Reading a nanobody's grip on ribokinase, one replacement at a time

One acidic residue gives this site its character: a glutamate near the end of a helix, with greasy leucines and an alanine close by and the edge of a strand alongside. The target is ribokinase from Ktedonobacterales, an enzyme family that phosphorylates ribose. The binder is a nanobody, a single antibody domain that reaches its target mainly through three variable loops, CDR1 to CDR3.

Target sequence: MSRQPDFLTLGHVTRDVQADGSFTLGGTVTFAAQTAYHLGLAVAVVTCADAEVARLLLEALPGIALQICPSPQTTTFANRYHEGFRTQYLYERAVDIVETDIPWIGVTALALFSLVL

Starting nanobody: QVQLVESGGGLVQAGGSLRLSCAASGSTISTMNMGWYRQAPGKQRELVAVIRTDGATKYADSVEGRSTISSDNAKNTVYLQLSSLKPEDTAVYYCNALFRARDVGGGIRVYWGQGTQVTVSS

Folding the sequences together gives this model.
């Protein structure tokens, strides 16, 4: 039987585009999930992303239960530097995570969240 | 920093076989999850195969049974062997690397190669 998660995280995974065209997959949800997993917890993530990012997450986060709501876009940021200041631009935003996406169970071990826009 | 260079694409007859190579530099493949994706014209890029750092492999249903991903750590190169090729396998094939950066920010780094064209004729 699958174990219920000790730690459930909700939030958008992010694609952070670099100046060279490469990207990093991030978001507080992925960092929190990885940290909890390395501490030995049973971890689940709820997020929304496009099909490519969904597949990359499945390959990058083995051992973490992923519930990925399909979205036509993945939340995507880029950083630009002007005269020593950094500006972060939002290029795309995934669909909102809604209550029906949450694996419900009378969860009392609830987590946290990077529902920050 | 990490660079991935694919080779081995080309024109091949249906039913034939092809081996694609992905030479990596800037990091060792033993520390990265390596994979192959493909993109046919007008379609989204899709997974073909992955080999993880522990050697575990995974294949898309569309190529299961007729593809093999493998690695050669001494040559820092990952291979994709395709057999029983079909016209539907015609695509640009991309090598991919994923690893967790331990530096500032600590995200999942994603690198892609430039791609190699595979064309399967009937």

Numbering runs sequentially along each chain, not by an antibody scheme. The glutamate is Glu59 of the target, and the starting binder meets it with Arg52 and Lys58, both from CDR2. Each variant below is made from the best design so far, called the reference. Structures and outcomes alike are computed, not measured.

What does V50H/I108F/V110R do? It puts histidine in CDR2, and phenylalanine and arginine in CDR3, at three positions that hold aliphatic residues.

Result: The variant is predicted to bind far more weakly, so the reference stays. Val50 packs against Glu59, while Ile108 and Val110 pair backbone to backbone with Leu25 and Phe23 and set their side chains among greasy neighbors. The variant has no reliable predicted placement. A charged arginine probably suits Val110's surroundings poorly, but the three replacements cannot be judged separately.

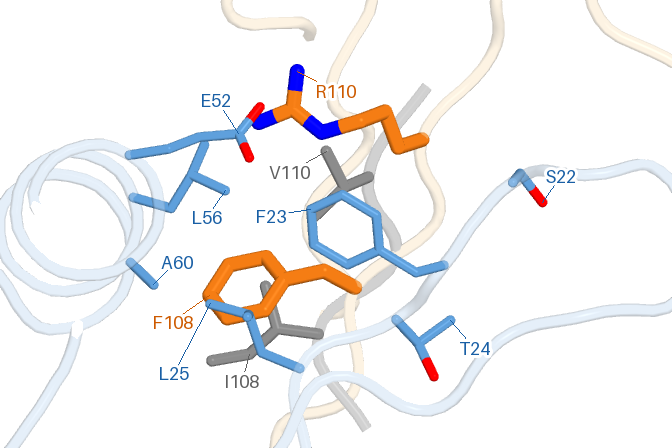
Close-up of I108F and V110R, with old side chains gray, new ones orange, and target residues including Phe23, Leu25 and Ala60 blue. Only one of the repeated predictions is pictured each time, with dashes for its possible hydrogen bonds; the description keeps to bonds found in a majority of the models.

What does K58R do, exchanging one positive side chain for another in CDR2?

Result: This is a better predicted binder, and Arg58 is carried forward. Lysine's salt bridge with Glu59 is kept by arginine, which also comes near the target's Arg55, a like charge. The listed contacts therefore do not explain the gain; they show only that the key charge pair survives.

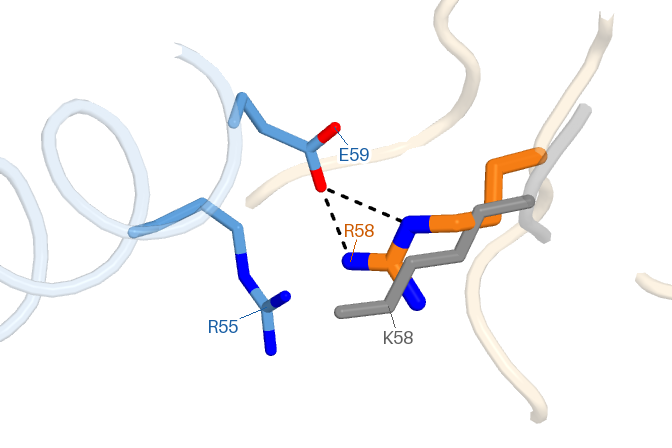
Close-up of K58R with target residues Arg55 and Glu59.

How does N33Y/L98V/V110M fare, with a larger aromatic in CDR1, a trimmed side chain in CDR3 and a flexible methionine further along CDR3?

Result: The modelled interaction gets much weaker, and the reference is unchanged. Asn33 makes only slight contact with Glu59, Leu98 packs there, and Val110 joins Phe23 by backbone while nestling against Phe23, Leu25 and Leu56. None of this is dependably reproduced. All three replacements are uncharged, so a change in size or shape may matter, but which one is responsible stays open.

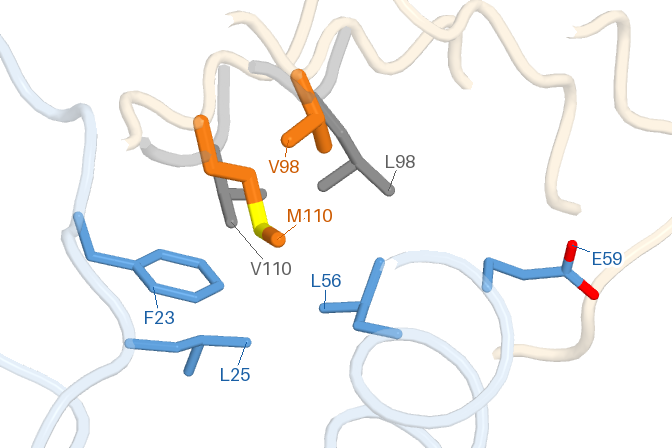
Close-up of V110M and L98V, the variant laid onto the earlier design's pose, with target residues Phe23, Leu25, Leu56 and Glu59.

Can an aromatic do the work of a charge at position 58? The variant is R58Y.

Result: Predicted binding is about the same, so Arg58 is retained. Arginine's salt bridge with Glu59 disappears, as does its closeness to Arg55; tyrosine instead hydrogen-bonds to Arg55 and packs on it. Elsewhere, the binder's Arg100 gains a hydrogen bond to the backbone of Ala60. These gains and losses plausibly offset each other.

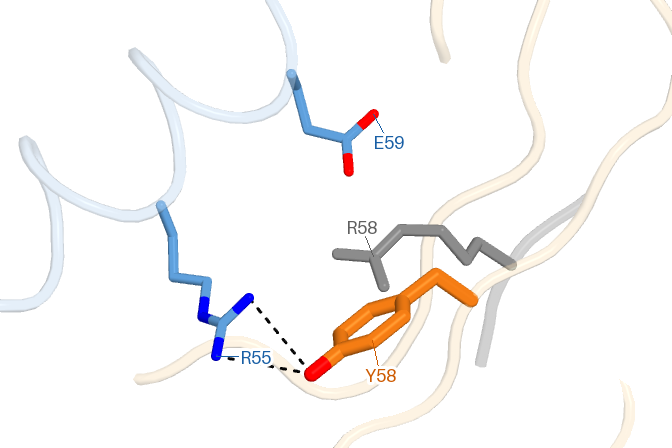
Close-up of R58Y with target residues Arg55 and Glu59.

What follows from L98D/R100N, which brings an acid into CDR3 and removes a positive charge two positions later?

Result: The pair is predicted to destabilize the complex severely, and neither replacement is kept. Leu98 packs on Glu59, and Arg100 hydrogen-bonds to Gln34. Aspartate would put a negative charge near the negative Glu59, a likely source of repulsion, although the loss of Arg100 could contribute too.

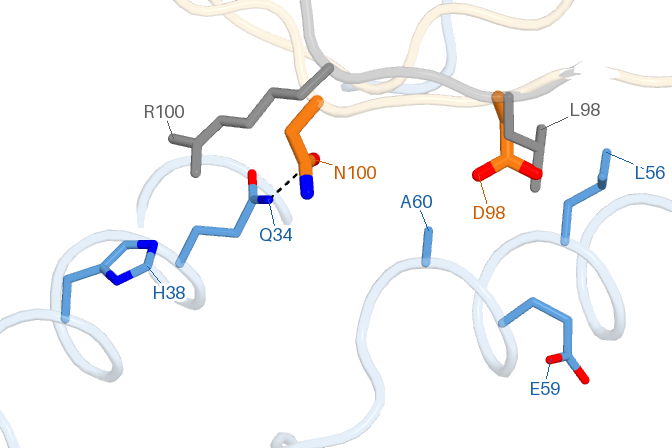
Close-up of R100N and L98D with target residues Gln34, His38, Leu56, Glu59 and Ala60.

What about V50N/N96I/I108E, which makes CDR2 more polar, one CDR3 position greasier and another acidic?

Result: Predicted binding is greatly diminished, and the reference stands. Val50 packs on Glu59, Asn96 only grazes Leu56, and Ile108 sits against Leu25, Ala60 and Leu61 besides its backbone pairing with Leu25. Glutamate's charge is probably unwelcome in that last, greasy setting, though the other two changes may share the blame.

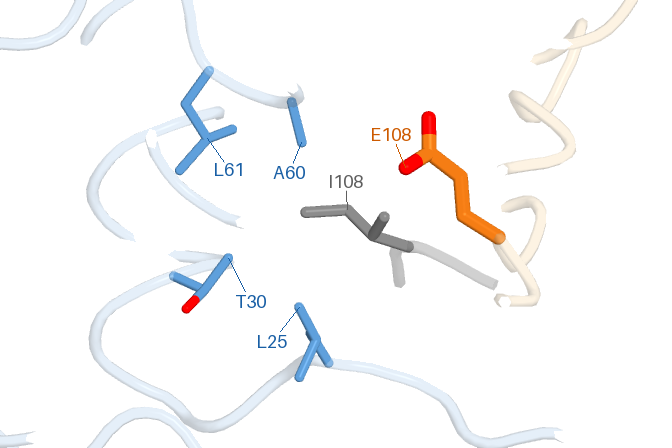
Close-up of I108E, the variant laid onto the earlier design's pose, with target residues Leu25, Thr30, Ala60 and Leu61.

Does R52Y/L98Y work, placing tyrosines in both CDR2 and CDR3?

Result: It is a far poorer predicted binder, and the reference remains. Arg52 holds a salt bridge with Glu59, which an uncharged tyrosine cannot form, and Leu98 packs on the same glutamate. The lost charge pair is a reasonable suspect, but the bulk added at position 98 is another.

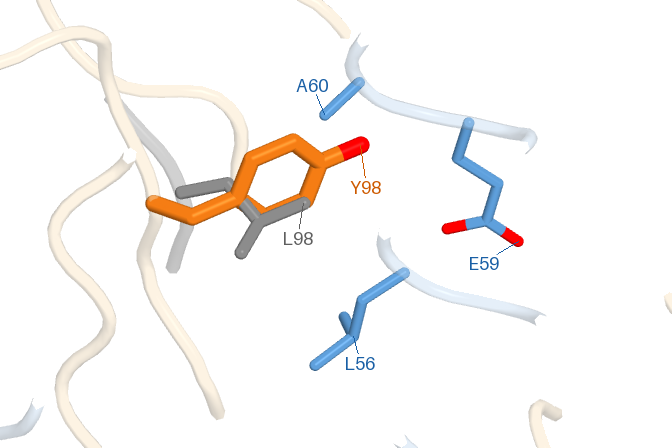
Close-up of L98Y with target residues Leu56, Glu59 and Ala60.

What does V110N do on its own, changing a greasy CDR3 side chain to a polar one?

Result: The complex is predicted to be strongly destabilized, and Val110 stays. In the reference it packs on Phe23, Leu25 and Leu56, and its backbone bonds to that of Phe23. Here the loss belongs to a single replacement: polar asparagine is probably a poor match for such greasy surroundings.

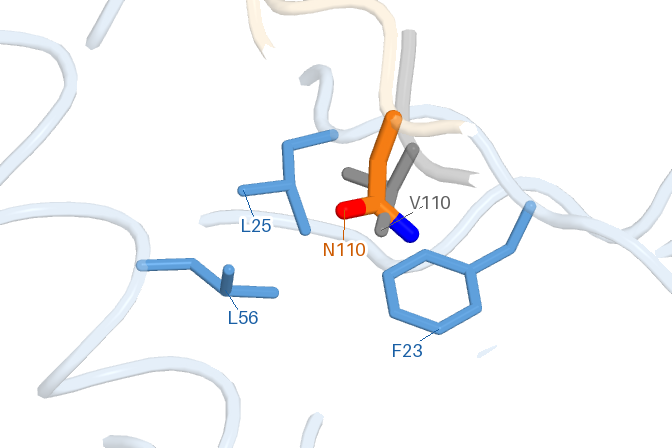
Close-up of V110N with target residues Phe23, Leu25 and Leu56.

If every replacement stays hydrophobic, what happens? L98M/I108A/V110I tests this at three CDR3 positions.

Result: Even so, the variant is predicted to bind much more weakly, and nothing carries over. Leu98 packs on Glu59, Ile108 on Leu25, Ala60 and Leu61, and Val110 on Phe23, Leu25 and Leu56. Alanine offers far less surface than isoleucine, which may be costly, but the combination does not isolate it.

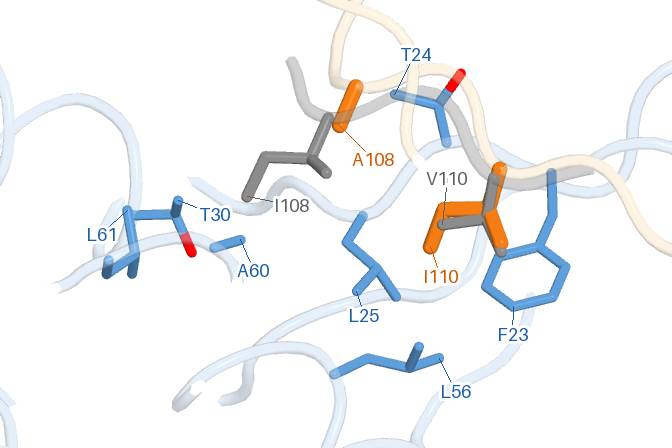
Close-up of I108A and V110I, the variant laid onto the earlier design's pose, with target residues including Leu25, Leu56 and Ala60.

Could a positive charge at position 98 help beside an acidic residue? The variant is L98K.

Result: No; predicted binding drops sharply, and Leu98 is kept. Leucine packs on Glu59, and lysine, despite its opposite charge, yields no trustworthy arrangement. The likely cost is placing a charge where a greasy side chain sat, also close to Leu56.

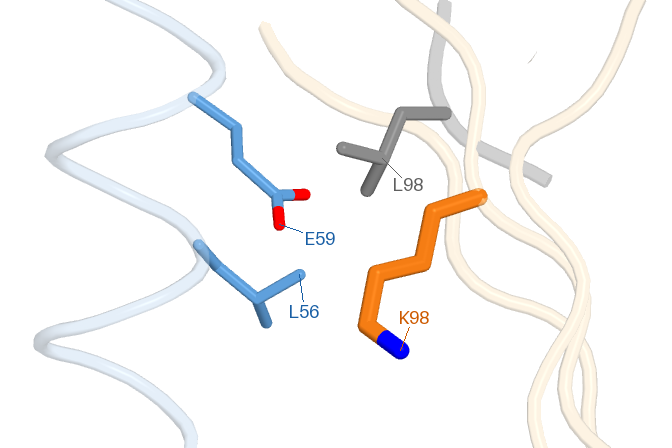
Close-up of L98K with target residues Leu56 and Glu59.

What does Y111G do, stripping the side chain from a tyrosine late in CDR3?

Result: The modelled interaction becomes far weaker, and Tyr111 remains. It packs on Ser22, and glycine has no side chain to replace that contact. Glycine also makes a backbone more flexible, so the harm may come from either effect.

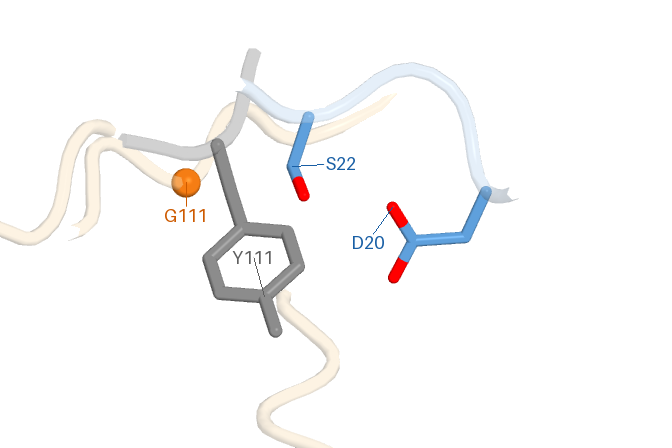
Close-up of Y111G with target residues Asp20 and Ser22.

And L98V/I108T, which shortens one CDR3 side chain and makes another smaller and more polar?

Result: This pair is predicted to diminish binding heavily, leaving the reference as it was. Leu98 packs on Glu59; Ile108 covers Leu25, Ala60 and Leu61 and pairs with Leu25 by backbone. Threonine's hydroxyl may fit that greasy patch badly, but the valine cannot be cleared from this result alone.

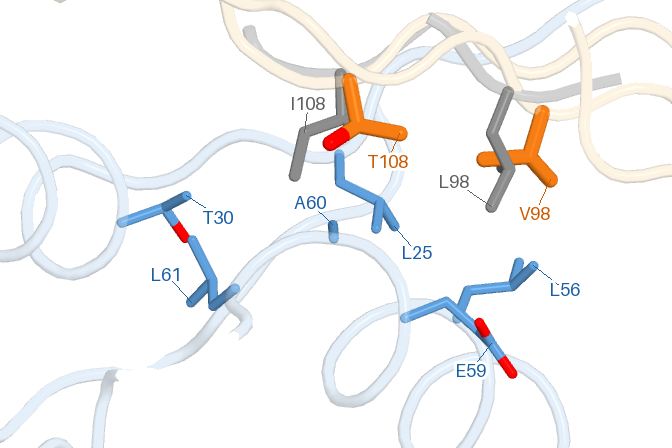
Close-up of I108T and L98V with target residues including Leu25, Leu56, Glu59 and Ala60.

Is leucine a fair stand-in for isoleucine? I108L/R109N asks this while also removing a neighboring positive charge.

Result: The variant is a much poorer predicted binder, and both original residues stay. Ile108 has the contacts already described, and Arg109 hydrogen-bonds to Thr24. Leucine matches isoleucine in size but not in shape, and asparagine is shorter than arginine; either difference could matter.

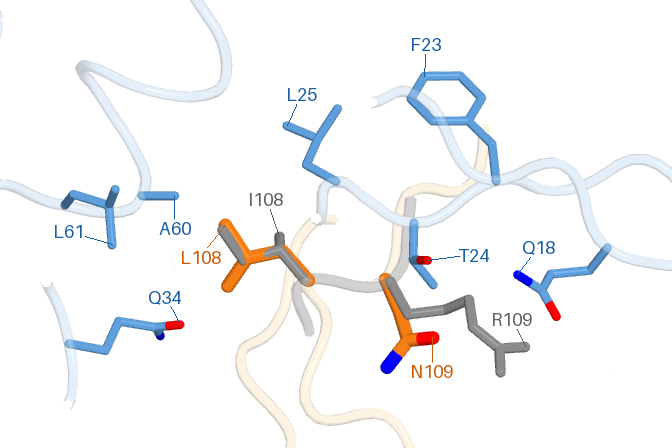
Close-up of I108L and R109N with target residues including Phe23, Thr24, Leu25 and Ala60.

What does R100V/V104P/G105R do, rebuilding the middle of CDR3 with a greasy residue, a rigid one and a positive one?

Result: It is predicted to bind more tightly, and all three replacements join the reference. Arg100 gives up a hydrogen bond to Gln34, while Val100 packs on Ala60. Pro104 now rests on Phe31, Gln34 and His38, where Val104 had no steady contact, and Arg105 packs on Phe31. Val50's packing on Glu59 and Arg109's bond to Thr24 are lost. The added contact surface plausibly outweighs those losses, but the credit is shared.

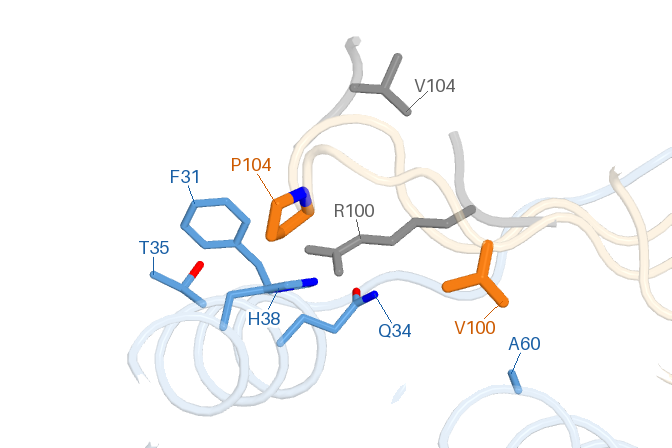
Close-up of V104P and R100V, the old binder laid onto the new pose, with target residues Phe31, Gln34, Thr35, His38 and Ala60.

With this new reference, what does I108F do alone?

Result: Predicted binding is far weaker, and Ile108 stays. Its side chain lies against Leu25, Ala60 and Leu61, and its backbone bonds to Leu25. Phenylalanine is greasy too, so its larger, flat ring is the probable difficulty.

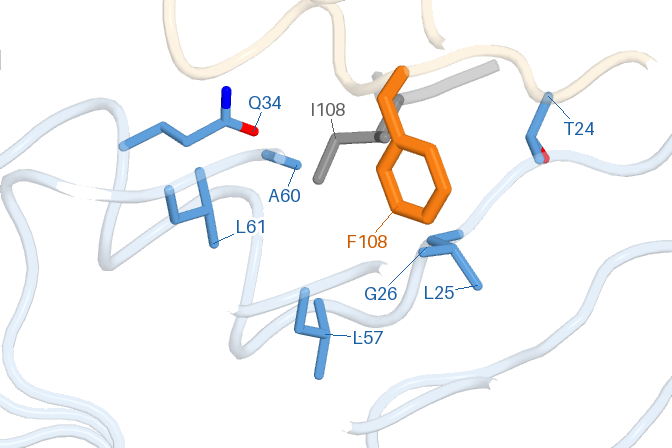
Close-up of I108F, the variant laid onto the earlier design's pose, with target residues including Leu25, Ala60 and Leu61.

What of T57I/L98V, which makes a CDR2 residue greasier and trims one in CDR3?

Result: The pair is predicted to boost binding, and both replacements are carried forward. Residue 57 has no steady target contact before or after. Leu98 packs on Leu56, Glu59 and Ala60, whereas Val98 just brushes Leu56 and Ala60. Meanwhile Tyr37 gains packing on Leu56, and Val50 regains Glu59. The smaller valine may allow this resettling, but the contacts do not divide the credit.

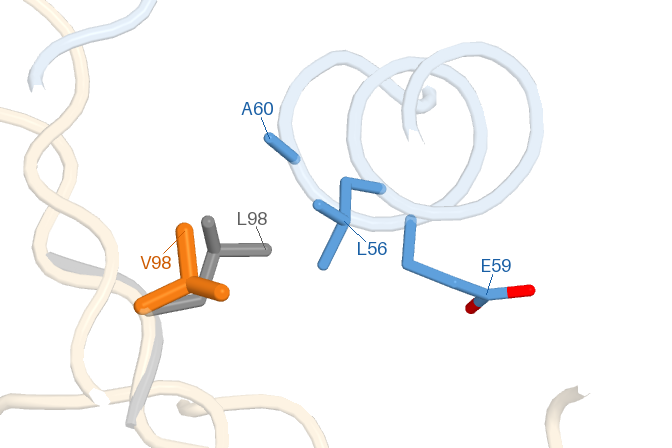
Close-up of L98V with target residues Leu56, Glu59 and Ala60.

Does one extra carbon matter in V50I, a CDR2 replacement?

Result: Hardly; the variant is predicted to bind about equally well, so Val50 stays. Both side chains pack on Glu59, and their similar size and greasiness fit the unchanged outcome.

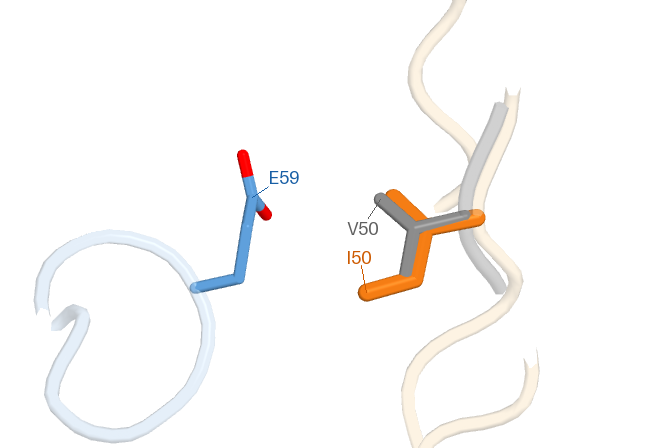
Close-up of V50I with target residue Glu59.

What does N33G/R105N/G107P do, removing a side chain in CDR1 and altering two CDR3 positions?

Result: It is predicted to bind more weakly, and the reference holds. Asn33's side chain hydrogen-bonds to the backbone of Glu59, which glycine cannot do. Asn105 makes only light contact with Phe31 and Thr35, where Arg105 packs on Phe31. Pro107 gains packing on Thr24, but Pro104 loses Phe31 and Ile108 loses Ala60. The losses outnumber the gain, with no single culprit.

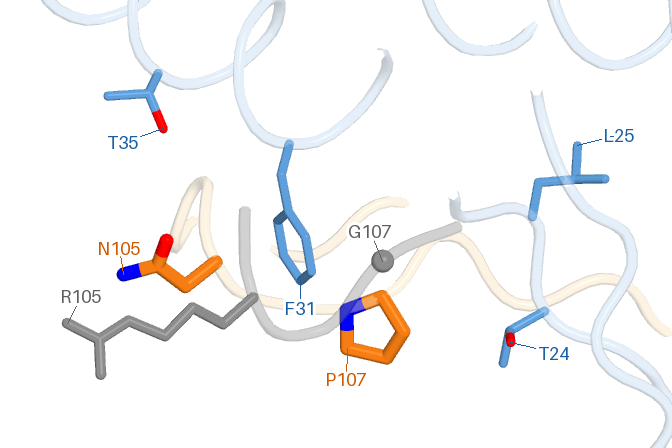
Close-up of R105N and G107P with target residues Thr24, Leu25, Phe31 and Thr35.

Finally, what does V50D/P104Q/V110W do, bringing an acid into CDR2 and a polar and a bulky residue into CDR3?

Result: The complex is predicted to be drastically destabilized, and none of the three is adopted. Val50 packs on Glu59, Pro104 on Phe31, Gln34 and His38, and Val110 on Phe23, Leu25 and Leu56. Aspartate near Glu59 invites repulsion, and tryptophan is much larger than valine; either may contribute.

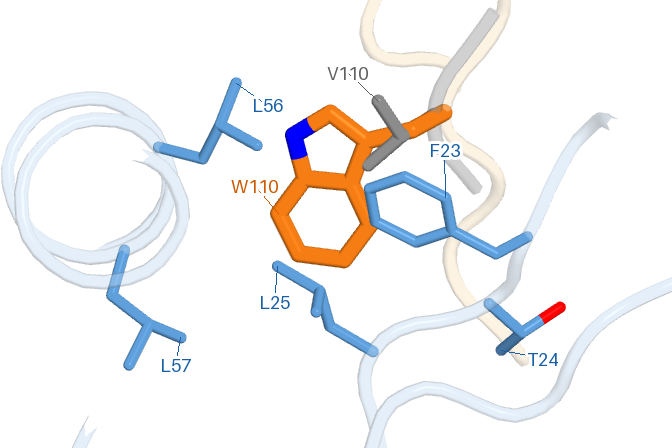
Close-up of V110W, the variant laid onto the earlier design's pose, with target residues including Phe23, Leu25 and Leu56.

The best design is therefore the reference that carries K58R, R100V, V104P, G105R, T57I and L98V. It is predicted to bind far more tightly than the starting nanobody.

Final nanobody: QVQLVESGGGLVQAGGSLRLSCAASGSTISTMNMGWYRQAPGKQRELVAVIRTDGAIRYADSVEGRSTISSDNAKNTVYLQLSSLKPEDTAVYYCNAVFVARDPRGGIRVYWGQGTQVTVSS

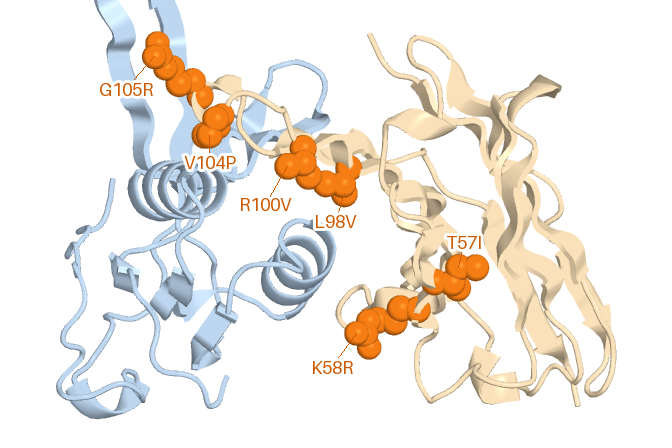
The whole final complex, with the target pale blue, the binder pale orange, and side chains that differ from the start shown as orange spheres.

What does this target want from a binder? Around Glu59, the predictions favor positive charge: Arg52 and Arg58 both form salt bridges there. Arginine improves on lysine at 58, though tyrosine does about as well; at 52, the only replacement came with another. Asn33 adds a side-chain hydrogen bond to Glu59's backbone, and Val50 or Ile50 packs nearby. Framework residues help too, with Arg45 pairing with Glu52.

Along the target's strand, the predictions favor keeping Ile108 and Val110, whose backbones pair with Leu25 and Phe23 while their side chains cover greasy neighbors. Phenylalanine at 108 and asparagine at 110 each fail alone; every other replacement tried at either position fails in company. Tyr111 is also worth keeping, since glycine there is costly.

Position 98 calls for a modest greasy residue. Lysine fails alone, and valine succeeds only alongside T57I in the rebuilt loop, having failed in two earlier combinations. Around Phe31, Gln34 and His38, Pro104 and Arg105 add useful packing, with Val100 on Ala60, though their benefit is known only as a set. Above all, the predictions advise against putting acids near Glu59, or polar or oversized side chains into the greasy strand contacts.